User: What is the target, and where does the binder sit on it?

Target sequence: MIARKTHLIDATDRVLGRLASEVAALLHGKNKPDFSPYKDIGDFVIIKNVKNLKITGRKMKQKEYFRHSGFLGGVRLTPFKKLFKENPAEVFKKAVYGMLPKNKLRKKMIKRLKILNAR

Starting binder: SSYAERREIAYAQFENQFMDYLEDLEERHGKFSDAERKRIYNRVRDKFDVYMEANPDDPDVDAFFAGL

Predicted starting complex, target first:
């Protein structure tokens, strides 16, 4: 049986990109002494207060996302700030997922991430 | 942390550890069908709900799974 620690992390005042990188490393388990590319040995991570993440850096403040604008099929650019306000957990989970290695274990790794009050 | 928050954390831990528990069962007994996985989940979750009512102030999810 793989020994997994549970990391409870308060996201308050944490920088999004830095925290997402830390969480990805914990889910991956690359730094554990018994790491093997054949075994999914990452830890569990529980995040609280994800809405209180700090957003820094010009790229994140200027980032825009496409959103379907409805009836006529037009495309709208949605500021990162709006998407983060609407669903901070999804934004954070996507950031972490993008930092996980592109392998068959990636989906198992992200399942070990739980975000409290994930509305 | 409030009682509601501690309870939410305990159930998040339960969901995480159940995934490993189920994987260990499948390694020993072979893959379960979706229906069998649901029955196992519901049985263990019912036991966990009882455990949480008996341990409202200091639940220990690791101890719960160790006692299964």
């Amino acid at each position: 049986m793989i020994a997994r620690k549970t990391h409870l992390i308060d996201a308050t005042d944490r920088v999004l990109g830095r925290l997402a990188s830390e969480v990805a490393a914990l889910l991956h388990g690359k730094n554990k002494p018994d790491f093997s590319p054949y075994k999914d040995i990452g830890d569990f991570v529980i995040i609280k207060n994800v809405k209180n993440l700090k957003i820094t850096g010009r790229k994140m403040k200027q980032k825009e996302y496409f959103r379907h604008s409805g009836f006529l099929g037009g495309v709208r650019l949605t500021p990162f700030k709006k998407l983060f306000k609407e669903n901070p957990a999804e934004v954070f989970k996507k950031a972490v997922y993008g930092m996980l290695p592109k392998n068959k274990l990636r989906k198992k790794m992200i399942k070990r991430l739980k975000i409290l009050n994930a509305r | 942390s409030s009682y509601a928050e501690r309870r939410e954390i305990a159930y998040a831990q339960f969901e995480n550890q159940f995934m490993d528990y189920l994987e260990d069962l499948e390694e020993r007994h072979g893959k379960f069908s979706d229906a069998e996985r649901k029955r196992i989940y519901n049985r263990v979750r019912d036991k966990f709900d009882v455990y949480m009512e008996a341990n409202p102030d200091d639940p220990d999810v690791d101890a719960f799974f160790a006692g299964l």

Expert: The target is uL13, a protein of the bacterial large ribosomal subunit. The first helix of this 68-residue minibinder lies across target strands carrying the hydrophobic L8, F44 and I46, with L116 in a loop alongside. Around them are the target's positively charged R4, K48, K108, K111, R112 and K114. All structures and mutation effects here are computed predictions, not measurements.

User: What does R7S do? Binder R7 is in the first helix and has no steady contact with the target.

Expert: It scores below the starting design. Serine makes no steady contact either, so the interface contacts do not explain the drop.

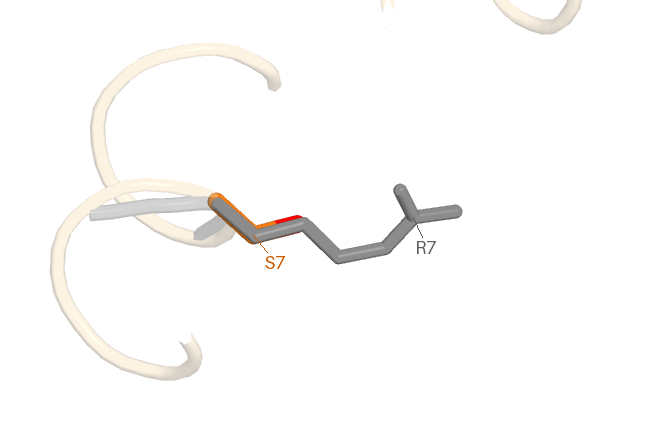
R7S, with the old side chain gray and the new one orange; target residues, blue in close-ups, are too distant to appear here. In every panel, a dashed line is a polar contact in that particular model; the discussion ignores those that don't recur across predictions.

User: What about D20P with E23V? Binder D20 lies against target R4 in a salt bridge, and binder E23 pairs with target K108.

Expert: Together they are predicted to be severely damaging, and the binder can no longer be placed reliably. Both acidic partners are removed, and proline tends to break a helix. Either could be responsible.

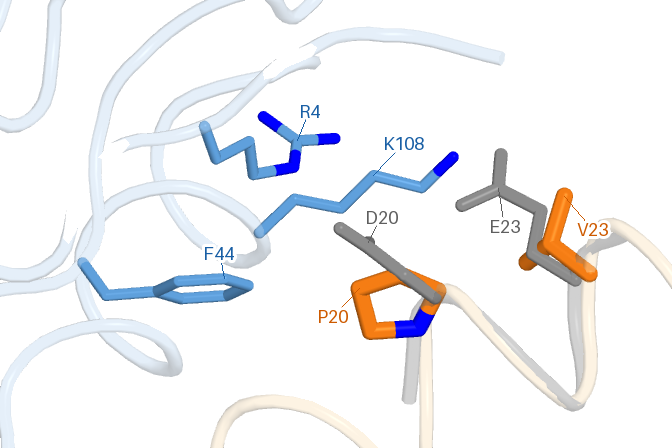
D20P and E23V overlaid on the earlier pose, with target R4, F44 and K108.

User: Binder Q17 rests against target F44. How does Q17N fare?

Expert: It gives a poorer predicted binder than the start, with an uncertain position on the target. Asparagine keeps the amide but is shorter and less suited to a helix, so it may cover F44 less well.

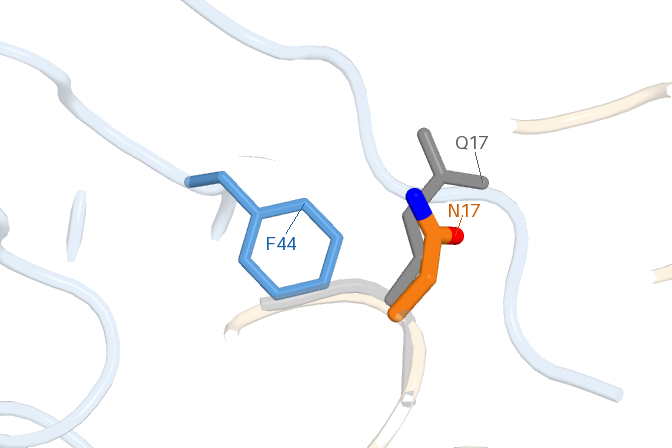
Q17N beside target F44.

User: And A12Q with D20E? Binder A12 sits against target I46 and K114, while D20 pairs with target R4.

Expert: This design scores far below the start and has no dependable binding pose. Glutamine may crowd a space that fits alanine, and glutamate may shift the salt bridge, but their effects cannot be separated here.

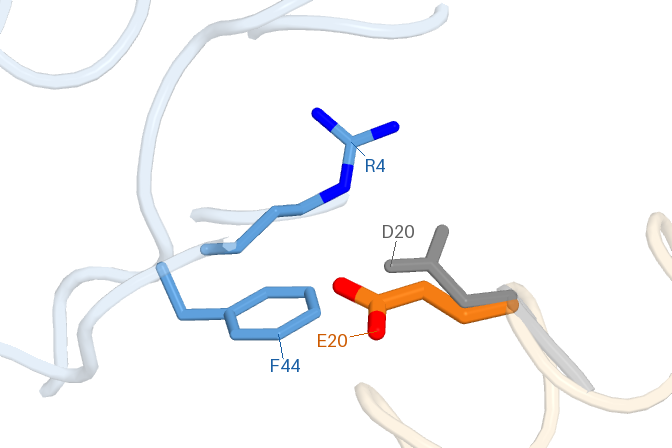
D20E overlaid on the earlier pose, near target R4 and F44.

User: Binder N16 touches target F44 and K114 and hydrogen bonds to that lysine. What happens with N16D?

Expert: Binding is predicted to weaken greatly, and the docking becomes uncertain. An acid near lysine might seem attractive, but this position also faces an aromatic ring. Partly burying a charge there probably costs more than it returns.

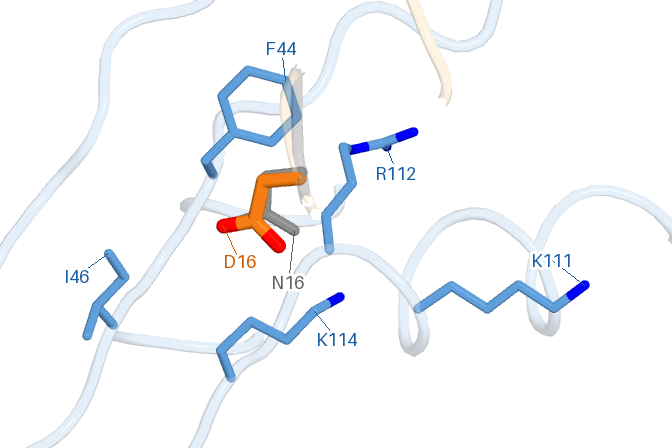
N16D overlaid on the earlier pose, among target F44, I46, K111, R112 and K114.

User: What about A12D alone, at the alanine that meets target I46 and K114?

Expert: It is predicted to be very damaging, leaving no reliable pose. Aspartate, like glutamine, adds bulk and polarity beside the hydrophobic I46, which suggests that this spot suits a small, nonpolar residue.

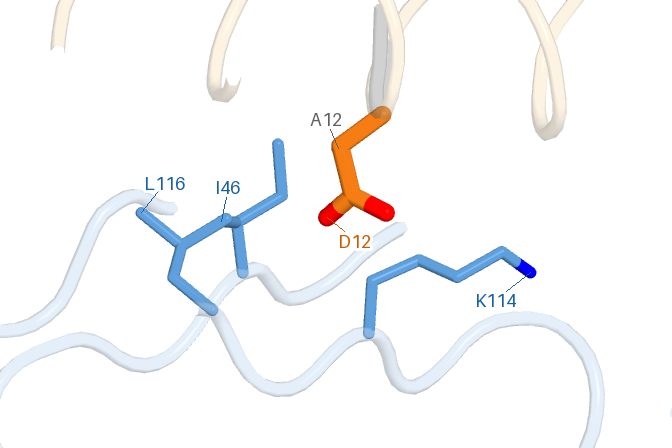
A12D overlaid on the earlier pose, with target I46, K114 and L116.

User: Binder E15 only grazes target K114. Does E15Q matter?

Expert: It scores far below the start, and the binder's placement becomes doubtful. So light a contact does not explain that. Glutamine is similar in size but neutral, so longer-range attraction to this basic surface may be what is lost.

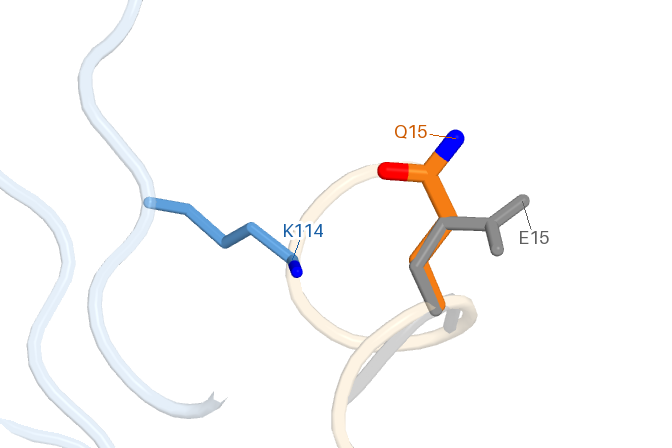
E15Q next to target K114.

User: Suppose N16I comes with D20N. The original residues meet target F44 and K114, and target R4, respectively.

Expert: The pair is predicted to weaken binding, and no pose is trustworthy. Asparagine cannot form the salt bridge to R4, while isoleucine gives up the hydrogen bond to K114 and branches close to the helix backbone. Neither mutation can be singled out.

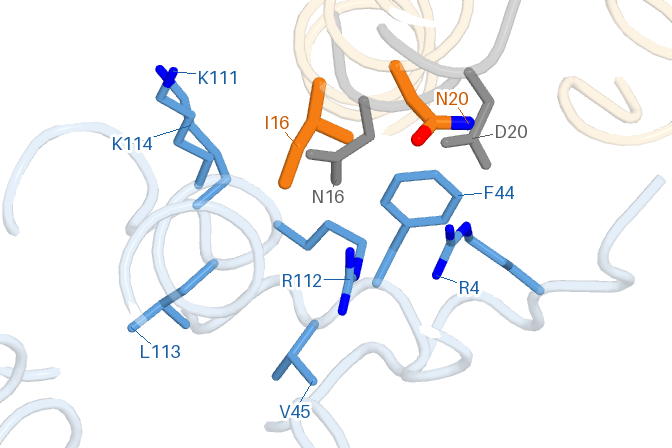
N16I and D20N, with target residues including R4, F44, R112 and K114.

User: How about N16F, replacing that same asparagine against target F44 and K114?

Expert: It scores below the start, which remains the best design so far. The ring reaches target F44, I46, R112 and K114, but the hydrogen bond is gone and binder A12 loses touch with I46. Phenylalanine may be too bulky or rigid to settle well here, despite its wider reach.

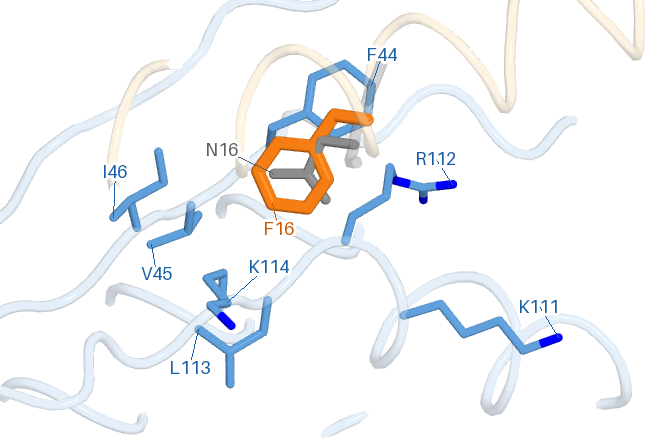
N16F amid target residues including F44, I46, R112 and K114.

User: What do Q17V and D24F do together? Binder Q17 lies against target F44, and D24 against target M1.

Expert: They are predicted to be advantageous, and both are carried forward in the best design so far. V17 keeps the contact with F44, F24 keeps that with M1, and binder Y21 now meets M1 too. Nonpolar side chains plausibly match these hydrophobic partners better, though the gain cannot be assigned to either mutation alone.

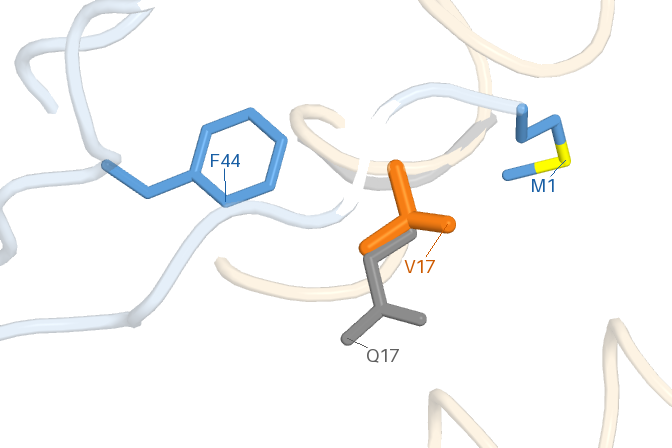
Q17V with target M1 and F44.

User: On that design, what about E8R with D20N? Binder E8 touches target L116 and hydrogen bonds to the backbone of target N117, and D20 still pairs with target R4.

Expert: The result is a much poorer predicted binder, with no clear placement. Removing both acids and adding an arginine probably sits badly with the basic site. D20N has now appeared in two unfavorable pairs, but not by itself.

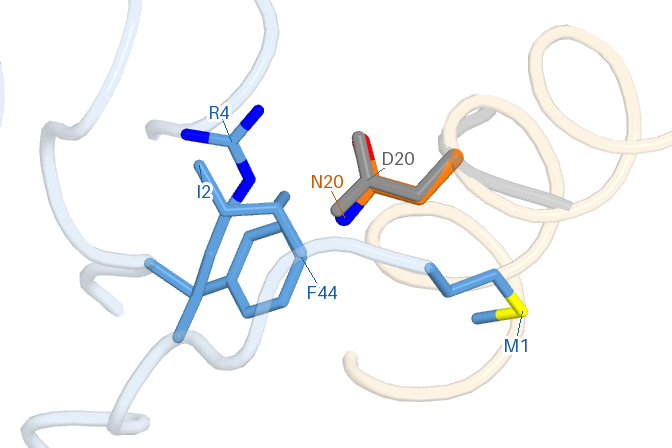
D20N overlaid on the earlier pose, near target M1, I2, R4 and F44.

User: Binder D58 lies in a loop, without any lasting target contact. What does D58K do?

Expert: It scores above the best design so far and is kept, joining Q17V and D24F. The lysine has no lasting target contact either, so the contacts leave this gain unexplained.

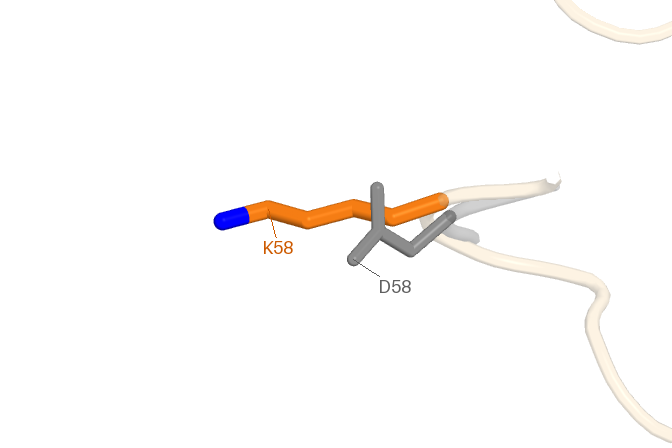
D58K, with no target residue near enough to draw.

User: What about E15A, at the glutamate that brushes target K114?

Expert: It is predicted to be damaging relative to the design carrying D58K. Alanine still brushes K114, so the contact hardly changes. Both replacements at binder position 15 remove a negative charge, which fits an electrostatic role for the glutamate.

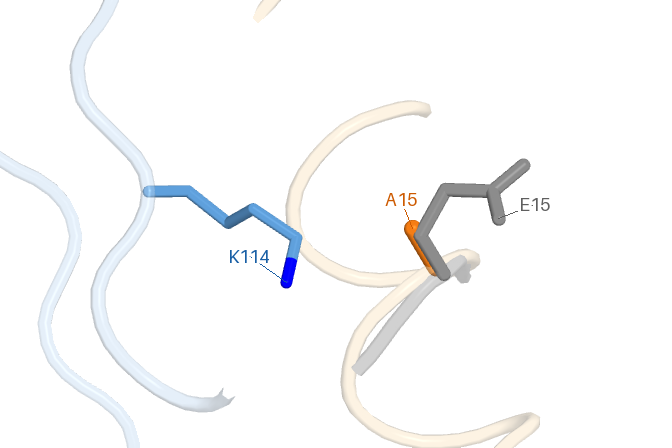
E15A beside target K114.

User: And E8H with I9Q? Binder E8 meets target L116 and the N117 backbone, while I9 nestles against target L8 and L116.

Expert: This design falls far below the best design so far, and its pose is unreliable. Glutamine puts a polar group on a hydrophobic patch, and histidine removes an acid and perhaps its hydrogen bond. Either or both could account for the loss.

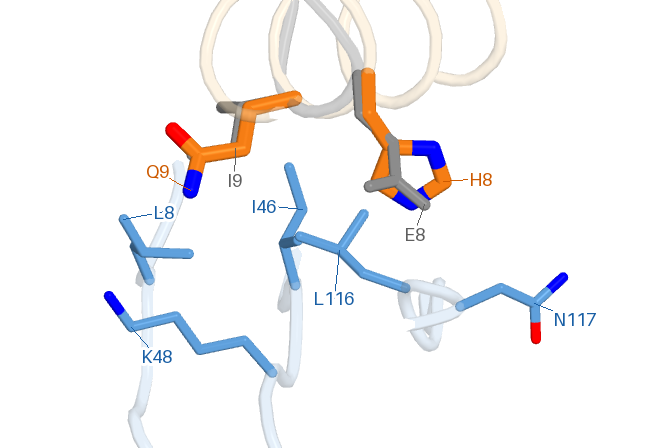
E8H and I9Q overlaid on the earlier pose, with target L8, I46, K48, L116 and N117.

User: Binder N16 now contacts target F44, R112 and K114, still hydrogen bonding to the lysine. How does N16L fare?

Expert: It is predicted to strengthen binding and becomes part of the best design so far. Leucine touches the same residues plus target I46, and binder Q13 gains a hydrogen bond to target T6. The hydrogen bond to K114 goes, as do binder E8's bond to the target N117 backbone and binder A12's contact with I46.

Phenylalanine reaches the same target residues and also costs that A12 contact, so the difference probably lies in fit. Leucine may supply hydrophobic surface without the bulk of a ring.

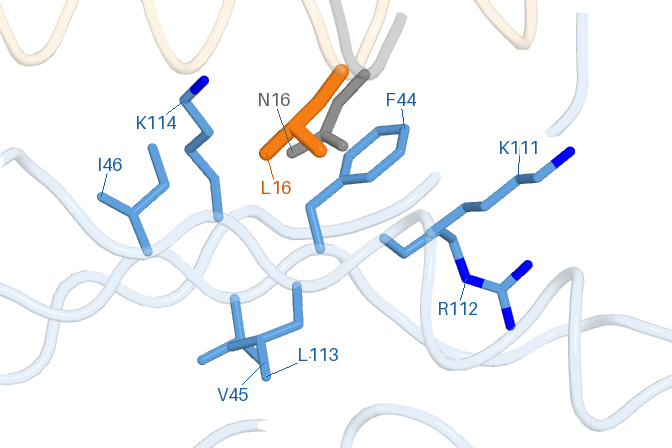
N16L among target residues including F44, I46, R112 and K114.

User: With that leucine in place, what does D20Y do to the aspartate paired with target R4?

Expert: Predicted binding weakens sharply. Tyrosine lies against target R4 and F44, but the salt bridge disappears and binder Y21 loses its contact with target M1. The added packing apparently cannot make up for those losses.

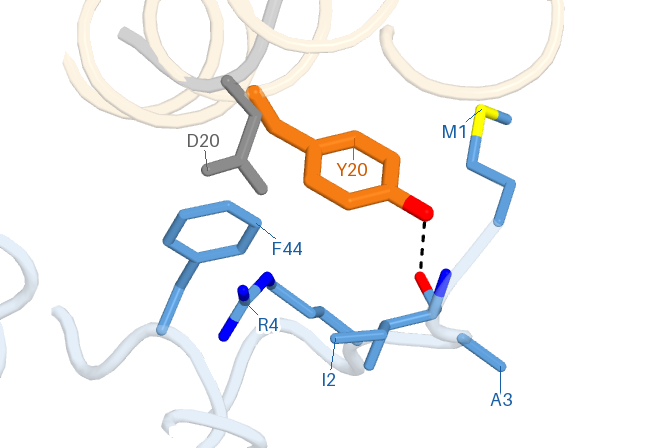
D20Y with target M1, I2, A3, R4 and F44.

User: And D20E by itself, at the same salt bridge to target R4?

Expert: It scores below the best design so far. Glutamate keeps both the packing and the salt bridge, so no lost contact explains it. Its longer, more flexible side chain may hold the charge in a less favorable position.

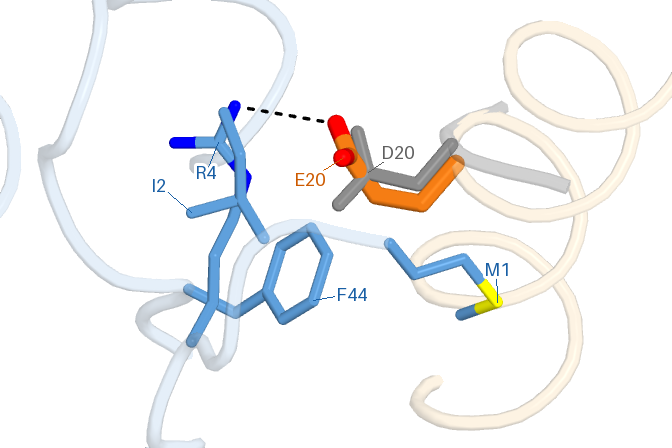
D20E near target M1, I2, R4 and F44.

User: Binder Q13 touches target T6 and hydrogen bonds to it. What happens with Q13F?

Expert: It is predicted to be strongly damaging. The ring contacts target T6 and F44 but cannot make the hydrogen bond. A polar partner seems to suit the threonine better, and the ring may also crowd the packing around F44.

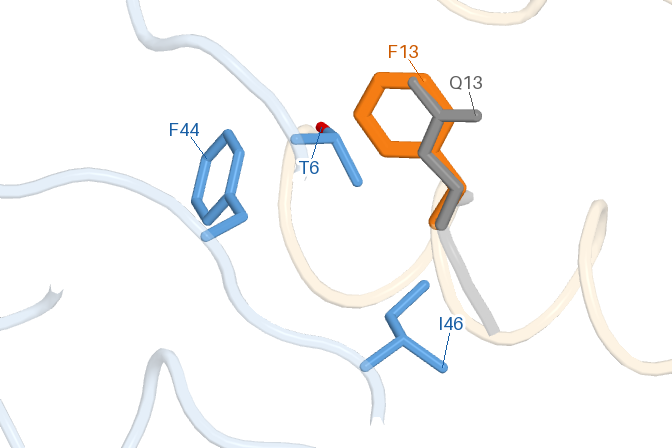
Q13F with target T6, F44 and I46.

User: What about L16H? Binder L16 sits against target F44, I46, R112 and K114.

Expert: That makes a far poorer predicted binder, so leucine stays. Histidine touches F44 and R112 and hydrogen bonds to the R112 backbone, while binder E8 regains its bond to the target N117 backbone. However, position 16 no longer reaches I46 or K114. Nonpolar packing here appears to be worth more than those hydrogen bonds.

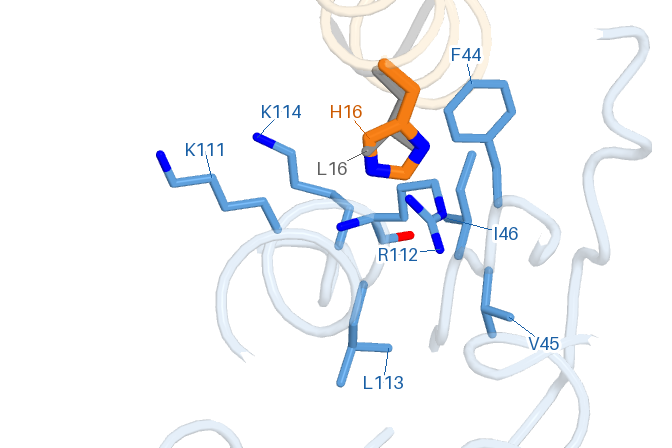
L16H amid target residues including F44, I46, R112 and K114.

User: Which design is best overall?

Expert: The one carrying N16L, Q17V, D24F and D58K. It scores far above the start, and its interface is predicted with confidence.

Final binder: SSYAERREIAYAQFELVFMDYLEFLEERHGKFSDAERKRIYNRVRDKFDVYMEANPDKPDVDAFFAGL

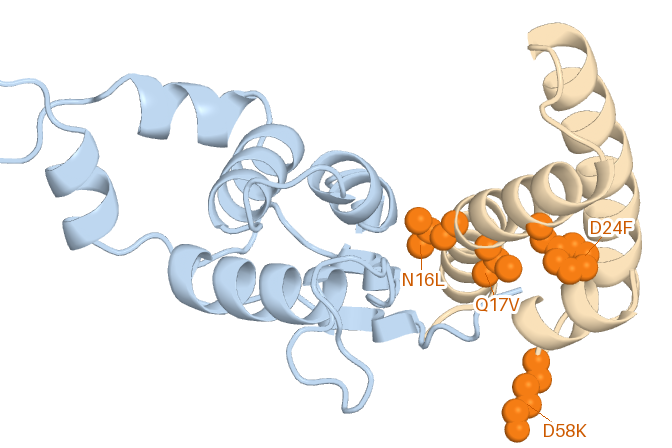
The final complex, with the target pale blue, the binder pale orange and side chains that differ from the start as orange spheres.

User: So what does this target want from a binder?

Expert: The predictions favor a helix with a nonpolar center and acids around it. Binder I9 covers target L8, a small A12 fits against target K114, and L16 and V17 meet target F44, with the leucine also reaching I46. Further along, binder M19 rests on target K111, and the aromatic Y21 and F24 on target M1. The support for V17 and F24 comes only as a pair.

Among the polar positions, the predictions favor aspartate at binder position 20 for target R4, glutamine at 13 for target T6, and glutamate at 15 near target K114. The best design also keeps binder E5 and E23 paired with target K48 and K108, and E8 against target L116, though no design isolates their contributions. Binder R7 and K58 are favored for reasons the contacts do not show.

The predictions argue against removing interface acids, putting proline in the helix, or placing aspartate at binder position 12 or 16. They also disfavor the rings tried at 13, 16 and 20, where new contacts seem to count for less than a side chain of suitable size and chemistry.